How can a small protein grip a surface where greasy side chains lie among polar ones and exposed backbone? It has to cover the nonpolar parts without stranding groups that need hydrogen bonds. Here the surface belongs to a thioredoxin from Acidobacteriota, and the binder is an 86-residue minibinder.

Target: MNRTRTAALALPLLALVSAGLTAGPAPQRAPVPAATPQELASLLGSGTWVIMEFGGEHCIPCKHMQPVLQDLRDAVGAKAVIRNFWIQDHPDVAQRHKIMLMPTQVVFNPKGEEVFRHMGYFPPAEFHAALQKLGIL

Starting binder: QKIYKYEFTLYDEVTGKRYRARVARTEHTNESLVGIYDEDGEEVDLVPADFDEDDTDEFLEQLRDDSPDFADLILEDIELVEEIEQ

This is the structural model for those sequences.
Amino acid sequence: MNRTRTAALALPLLALVSAGLTAGPAPQRAPVPAATPQELASLLGSGTWVIMEFGGEHCIPCKHMQPVLQDLRDAVGAKAVIRNFWIQDHPDVAQRHKIMLMPTQVVFNPKGEEVFRHMGYFPPAEFHAALQKLGIL
Amino acid sequence: QKIYKYEFTLYDEVTGKRYRARVARTEHTNESLVGIYDEDGEEVDLVPADFDEDDTDEFLEQLRDDSPDFADLILEDIELVEEIEQ
């Protein structure tokens, strides 16, 4: 004698599925995205400044440019879009833009016109000065 | 820094065709993108290569290794066509 019905209302434990997004240490800053040919085509003449680095993922001076591009992305804010373009994925686009060495930086105005180009590693102070001269910074 | 632009005249003994290779370099080592143009001026290839004007044999080896179509290229001429201070 003694049926004690303990109705444990199991509240469904909302398992906080900590989504399996415990990444290891994050990079200090997000990588600058690479543009597809379609994104490049849609950006040109869209009413925004476009700063494009034509390079390669394994190109050593191109790797040295990545912190420079990340700093410039923060500095330009919404005034310009900054992208990598991987030449080996799309050699026909590099040909159209007459890219002759990696890295090459090309700046397009809001009308999609090329107004500036630099070939090789671009020192941060000189790159910043070029963008000031263009009125982006 | 200075940019040096060269144009090569390349002869294919097998086909009898000539190509122009256009390459740029800086004062330092970079990854050059060699544009190769046919006799009509159409770009027919874009080859990553290291160019050193003091070692053109190594440069030609890189072009030849890129494509079987370039295996029999003979260097006929090299011209420095432009020097830019950037």

All structures and binding changes here are computed from predicted interfaces, not measured. Every mutation is in the binder, and each variant is compared with the parent sequence, the best design up to that point.

## Variant 1: A24, D45 and Q86

Q: Binder A24 rests against target M100, D45 has no consistent partner, and Q86 touches and hydrogen-bonds to target H118 and M119. Does combining A24→D, D45→N and Q86→L improve binding, or is it a liability?

A: It's a large predicted liability, with no reliable bound structure. Leucine cannot make glutamine's side-chain hydrogen bonds, and aspartate brings charge near a methionine. Either could be responsible.

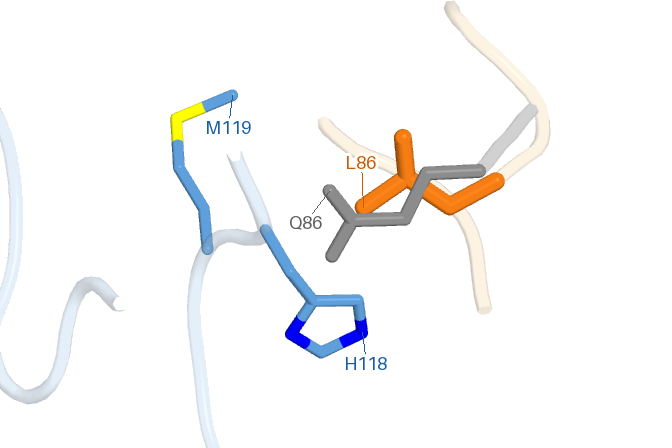
Q86→L on the parent's pose near target H118 and M119, with the old side chain gray, the new one orange and target residues blue. The close-ups each come from a single predicted structure, whose polar contacts are dashed; a bond that most other predictions lack is treated as absent in the text.

## Variant 2: E31

Q: Binder loop residue E31 touches target C59 and M102 and makes a backbone-to-backbone hydrogen bond with M102. Would ordering E31→I give me a better binder?

A: No, a far worse one is predicted, and its placement is uncertain. Isoleucine might seem to suit these sulfur-containing neighbors, but branching close to the backbone may distort the loop.

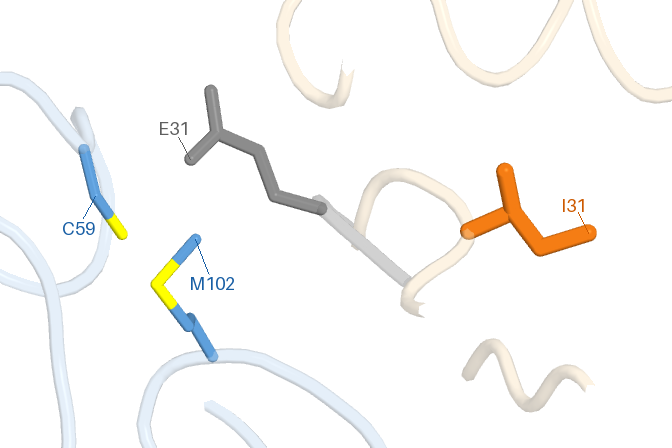
E31→I on the parent's pose, beside target C59 and M102.

## Variant 3: K5, E31 and D45

Q: Binder K5 lies against target M100, E31 meets target C59 and M102, and D45 makes no lasting contact. Could you tell me whether K5→F, E31→I and D45→E together improve affinity?

A: No, predicted affinity drops sharply, and no convincing complex emerges. E31→I does this alone, so we learn little about the other two mutations.

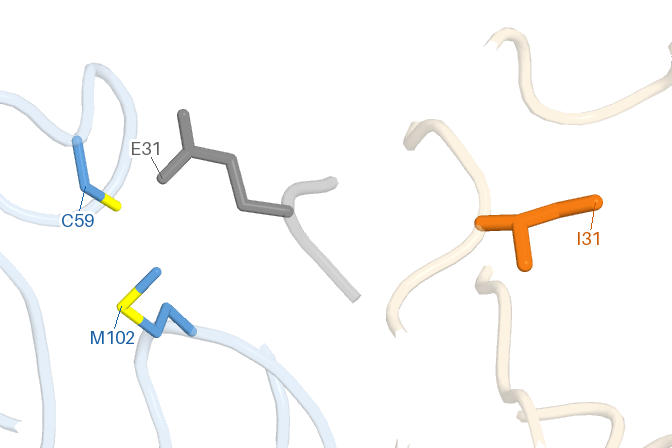
E31→I overlaid on the parent's pose, with target C59 and M102.

## Variant 4: I3, T26 and L46

Q: Binder I3 contacts target M119, T26 grazes target L101, and L46 rests on target P91. Do I3→T, T26→V and L46→S improve binding, or are they a liability?

A: They're a severe liability in the prediction, which cannot settle on a bound arrangement. Replacing two hydrophobic contacts with small polar groups is a plausible cause, though no mutation is isolated.

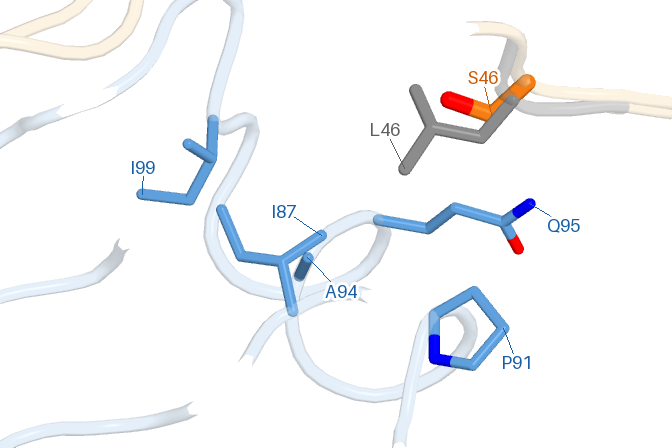
L46→S on the parent's pose, near target I87, P91, A94, Q95 and I99.

## Variant 5: L33

Q: Binder L33, in the third strand, touches target I87 and I99 through M102, and its backbone hydrogen-bonds to that of M100. Would ordering L33→V give me a better binder?

A: Yes, a better binder is predicted, and this becomes the parent sequence. Valine keeps the same partners, so the contacts don't explain the gain. Its preference for strands may steady the backbone pairing.

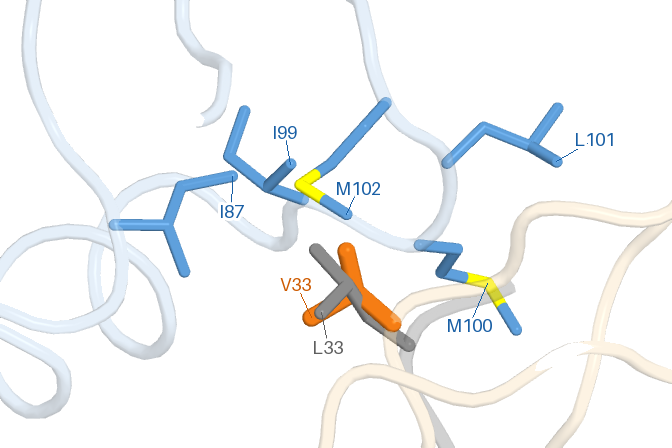
L33→V among target I87, I99, M100, L101 and M102.

## Variant 6: T29, E31 and Q86

Q: Binder T29 brushes target P61, E31 now touches target C59 and P61, and Q86 hydrogen-bonds to target H118 and M119. Can you tell me whether T29→I, E31→S and Q86→F improve affinity?

A: No, computed affinity falls steeply, leaving no trustworthy structure. Serine has less reach than glutamate, and phenylalanine lacks glutamine's amide, but the blame cannot be apportioned.

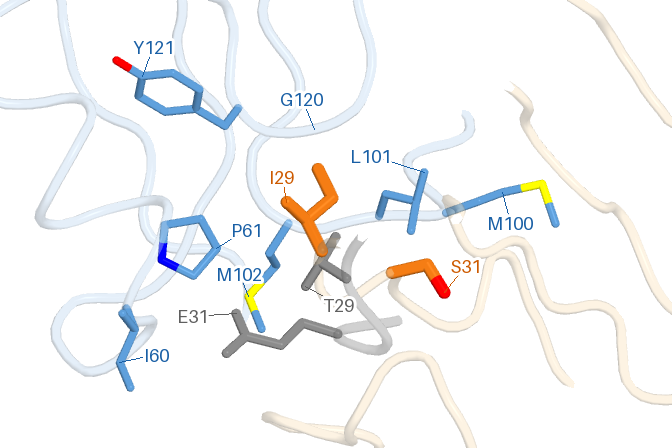
E31→S and T29→I on the parent's pose, near target I60, P61, M102 and Y121.

## Variant 7: E31

Q: With V33 in place, binder E31 lies against target C59 and P61. Does E31→I improve binding here, or is it a liability?

A: It's again a large predicted liability, with the binder's position unresolved. The same result in two backgrounds suggests that isoleucine fits this loop poorly.

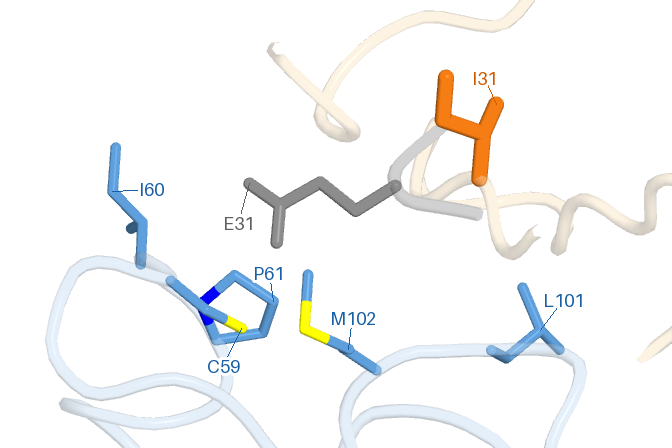
E31→I on the parent's pose, among target C59, I60, P61, L101 and M102.

## Variant 8: T29

Q: Binder loop residue T29 only skims target P61. Would ordering T29→P give me a better binder?

A: Yes, the prediction is a better binder, and P29 is carried forward. Proline nestles against target P61 and Y121 and makes a backbone hydrogen bond with Y121. Nearby, binder T26 engages target L101 and binder H28 reaches target H118 and G120, although binder I3 loses target L101. The ring probably holds the loop in a shape that suits this surface.

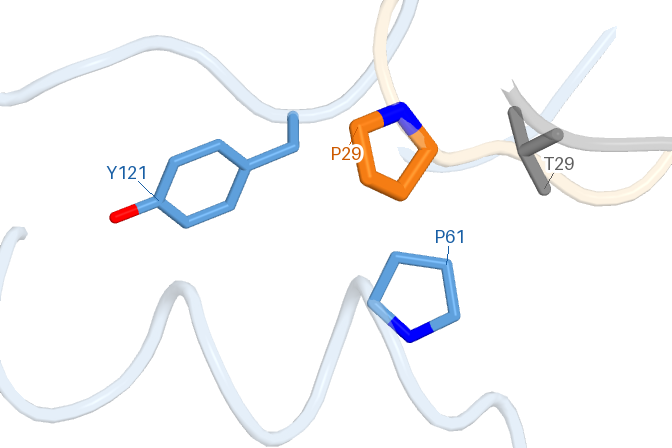
T29→P beside target P61 and Y121.

## Variant 9: A24, E43 and L46

Q: Binder A24 touches target M100, while E43 and L46 meet Q95 and P91, respectively, on a target helix. I'd be obliged to know whether A24→E, E43→N and L46→Y improve affinity.

A: Yes, modelled affinity improves, and all three enter the parent sequence. E24 stays against M100, and N43 hydrogen-bonds to Q95. Y46 spreads over target I87, P91, A94, Q95 and I99 and hydrogen-bonds to the I99 backbone. That wider coverage may help, though the credit belongs to the set.

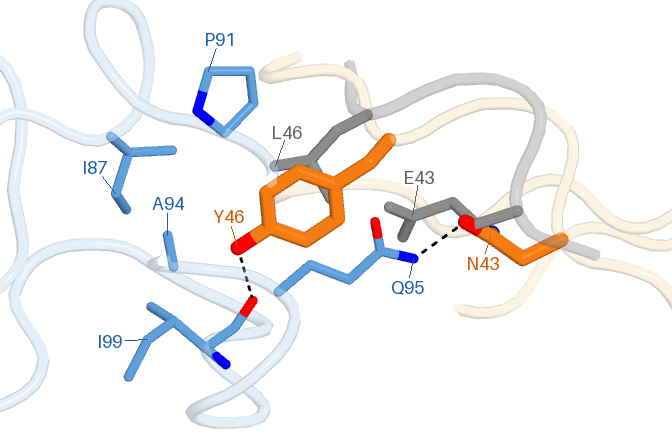
L46→Y and E43→N beside target I87, P91, A94, Q95 and I99.

## Variant 10: R22, V23 and N30

Q: Binder R22 and V23 sit at the fringe of target M100, and N30 rests against target L101. Do R22→K, V23→T and N30→A improve binding, or are they a liability?

A: They improve predicted binding and are kept. K22 and T23 remain peripheral, and A30 makes only glancing contacts. Elsewhere, binder I3 and E24 pick up target L101, and binder P48 reaches target M102. The binder may be seating differently, but the mutated residues' own contacts offer little explanation.

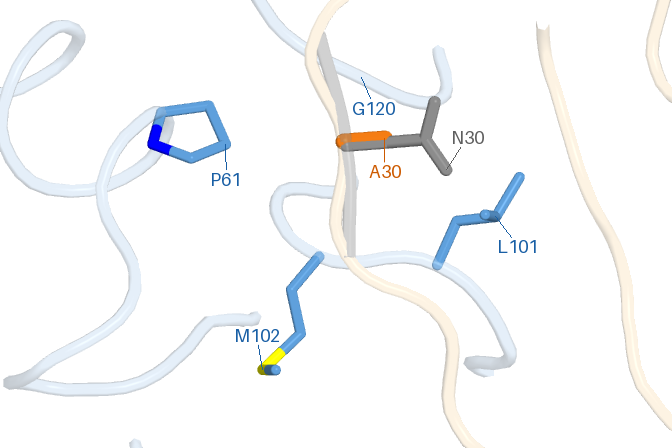
N30→A near target P61, L101, M102 and G120.

## Variant 11: Y46

Q: Binder Y46 covers target I87, P91, A94 and Q95 and hydrogen-bonds to the target's I99 backbone. Would ordering Y46→L give me a better binder?

A: No, a worse binder is expected, so tyrosine stays. Leucine retains only P91, and binder N43 also loses its hydrogen bond to Q95. This isolated mutation suggests that position 46 benefits from reaching beyond P91.

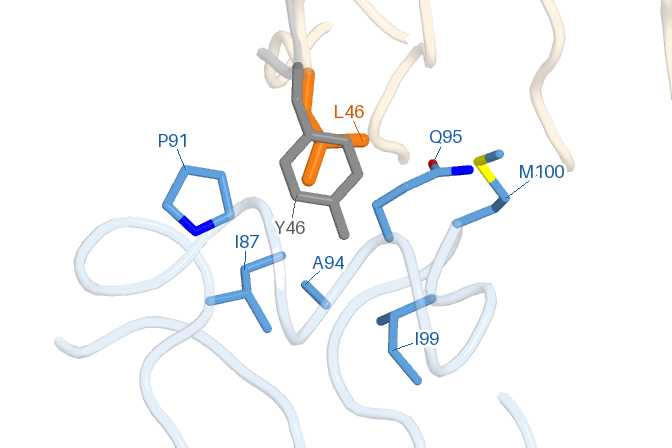
Y46→L near target I87, P91, A94, Q95, I99 and M100.

## Variant 12: G35, N43 and Y46

Q: Binder G35 hardly reaches target M100, N43 hydrogen-bonds to target Q95, and Y46 spans the patch around target I87 and P91. Would you tell me whether G35→L, N43→F and Y46→M improve affinity?

A: Yes, predicted affinity improves, giving a new parent sequence. On the target, L35 meets Q95 and M100, F43 covers P91, D92 and Q95, and M46 reaches I87, Q88 and P91. Binder Y37 now hydrogen-bonds to Q95. Tyrosine at 46 is therefore replaceable in this setting, perhaps because three nonpolar side chains share the covering of the helical patch.

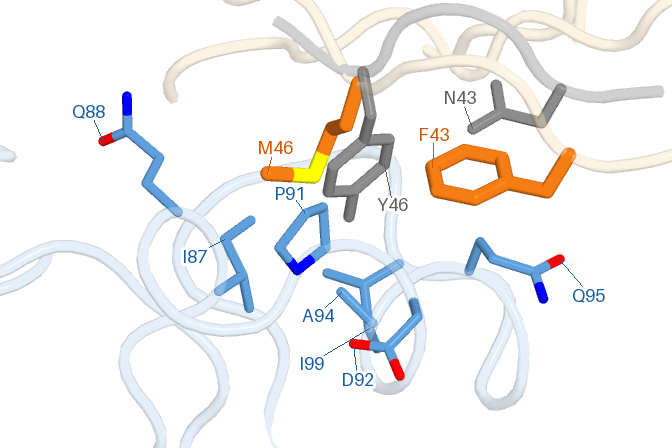
Y46→M and N43→F beside target I87, Q88, P91, D92 and Q95.

## Variant 13: I3

Q: Binder I3, in the first strand, contacts target L101 and M119. Does I3→V improve binding, or is it a liability?

A: It's a major predicted liability, and the complex can no longer be modelled reliably. Valine is only one carbon smaller, but may be too short to bridge these two hydrophobic side chains.

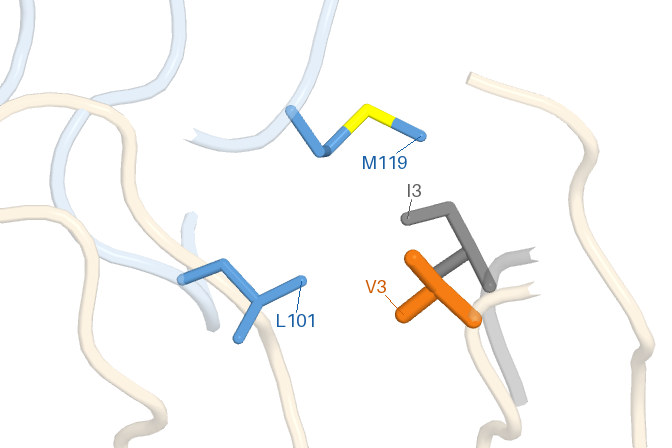
I3→V on the parent's pose, with target L101 and M119.

## Variant 14: E24, R25 and F43

Q: Binder E24 lies along target M100 and L101, R25 grazes L101, and F43 covers target P91, D92 and Q95. Would ordering E24→D, R25→H and F43→K give me a better binder?

A: No, a much worse one is predicted, with no dependable placement. Lysine could in principle pair with D92, but gives up the ring's broad surface, while aspartate draws charge closer to the strand. Their effects cannot be separated.

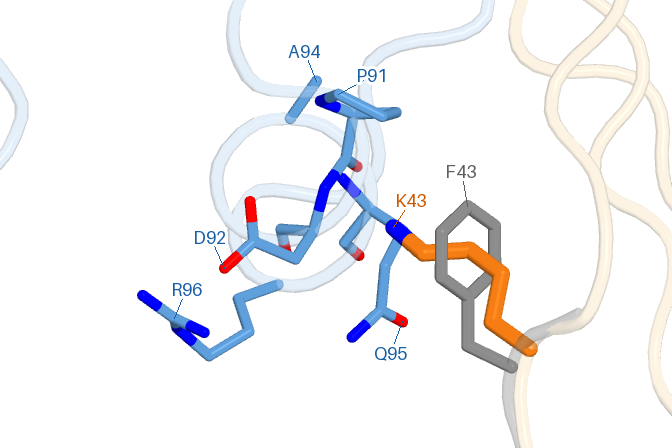
F43→K on the parent's pose, near target P91, D92, A94, Q95 and R96.

## Variant 15: E24, S32 and F43

Q: Binder E24 touches target M100 and L101, S32 brushes the same pair, and F43 rests on target P91, D92 and Q95. Could you say whether E24→Q, S32→T and F43→M improve affinity?

A: No, computed affinity drops greatly, and the binder docks differently. Q24 and T32 have no stable partners, while M43 moves to target Q88 and M102. Losing the ring may loosen the hold on the helix, but any of the three could prompt the shift.

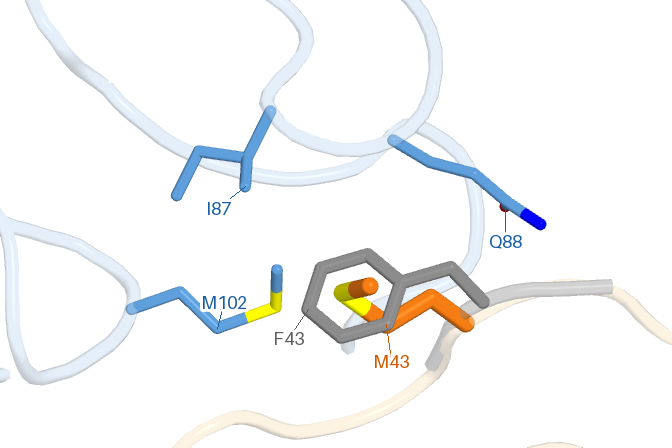
F43→M with the parent laid onto the new pose, near target I87, Q88 and M102.

## Variant 16: E24, P29 and E31

Q: Binder E24 contacts target M100 and L101, and P29 pairs with the target's Y121 backbone. Binder E31 touches target C59 and P61 and hydrogen-bonds to the target backbone at I60 and M102. Do E24→Y, P29→N and E31→Q improve binding, or are they a liability?

A: Neither; they're about neutral in the prediction, so the parent sequence stays. Y24 extends to target M119. N29 and Q31 keep the backbone bonds to Y121 and M102, though the I60 bond goes. Gains and losses may cancel, but neither proline at 29 nor charge at 31 appears indispensable.

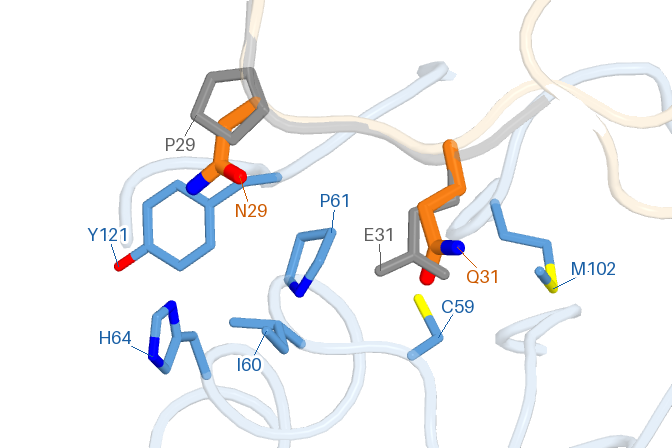
E31→Q and P29→N near target C59, I60, P61, H64, M102 and Y121.

## The resulting design

Variant 12 is the best overall, predicted to bind far better than the start and with a confidently modelled interface. It carries R22→K, V23→T, A24→E, T29→P, N30→A, L33→V, G35→L, E43→F and L46→M.

Final binder: QKIYKYEFTLYDEVTGKRYRAKTERTEHPAESVVLIYDEDGEFVDMVPADFDEDDTDEFLEQLRDDSPDFADLILEDIELVEEIEQ

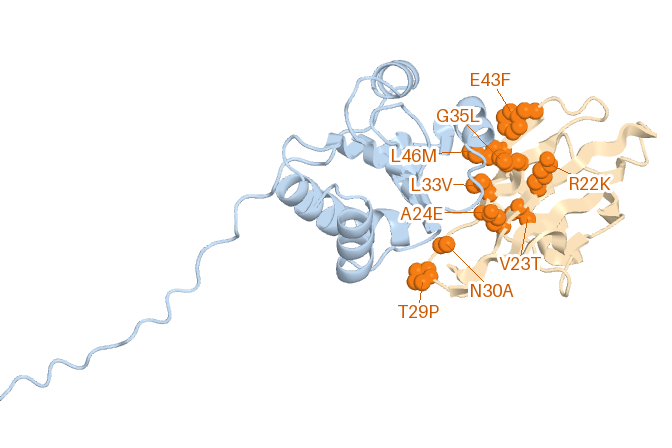
The whole final complex, with the target pale blue, the binder pale orange and side chains that differ from the start as orange spheres.

## What this target wants

The predictions favor backbone hydrogen bonds from binder positions 33, 31 and 29 to target M100, M102 and Y121, respectively. Valine outperforms leucine at 33, and proline outperforms threonine at 29. Position 31 suits a long, polar side chain: glutamate or, in one combination, glutamine.

Around those bonds, the predictions favor nonpolar cover. Isoleucine at binder 3 spans target L101 and M119, while leucine at 35, phenylalanine at 43 and methionine at 46 together cover the patch from target I87 to Q95 and onto M100. Binder 24 accepts several side chains against target M100. Polar partners complete the interface, with binder Y37 bonding to target Q95 and binder Q1 and Q86 to target H118.

The clearest predicted penalties come from isoleucine at 31, valine at 3 and leucine replacing tyrosine at 46. Aspartate at 24, serine at 31 or 46, lysine or methionine at 43, and hydrophobic residues at 86 also warrant caution, though each appears only alongside other mutations.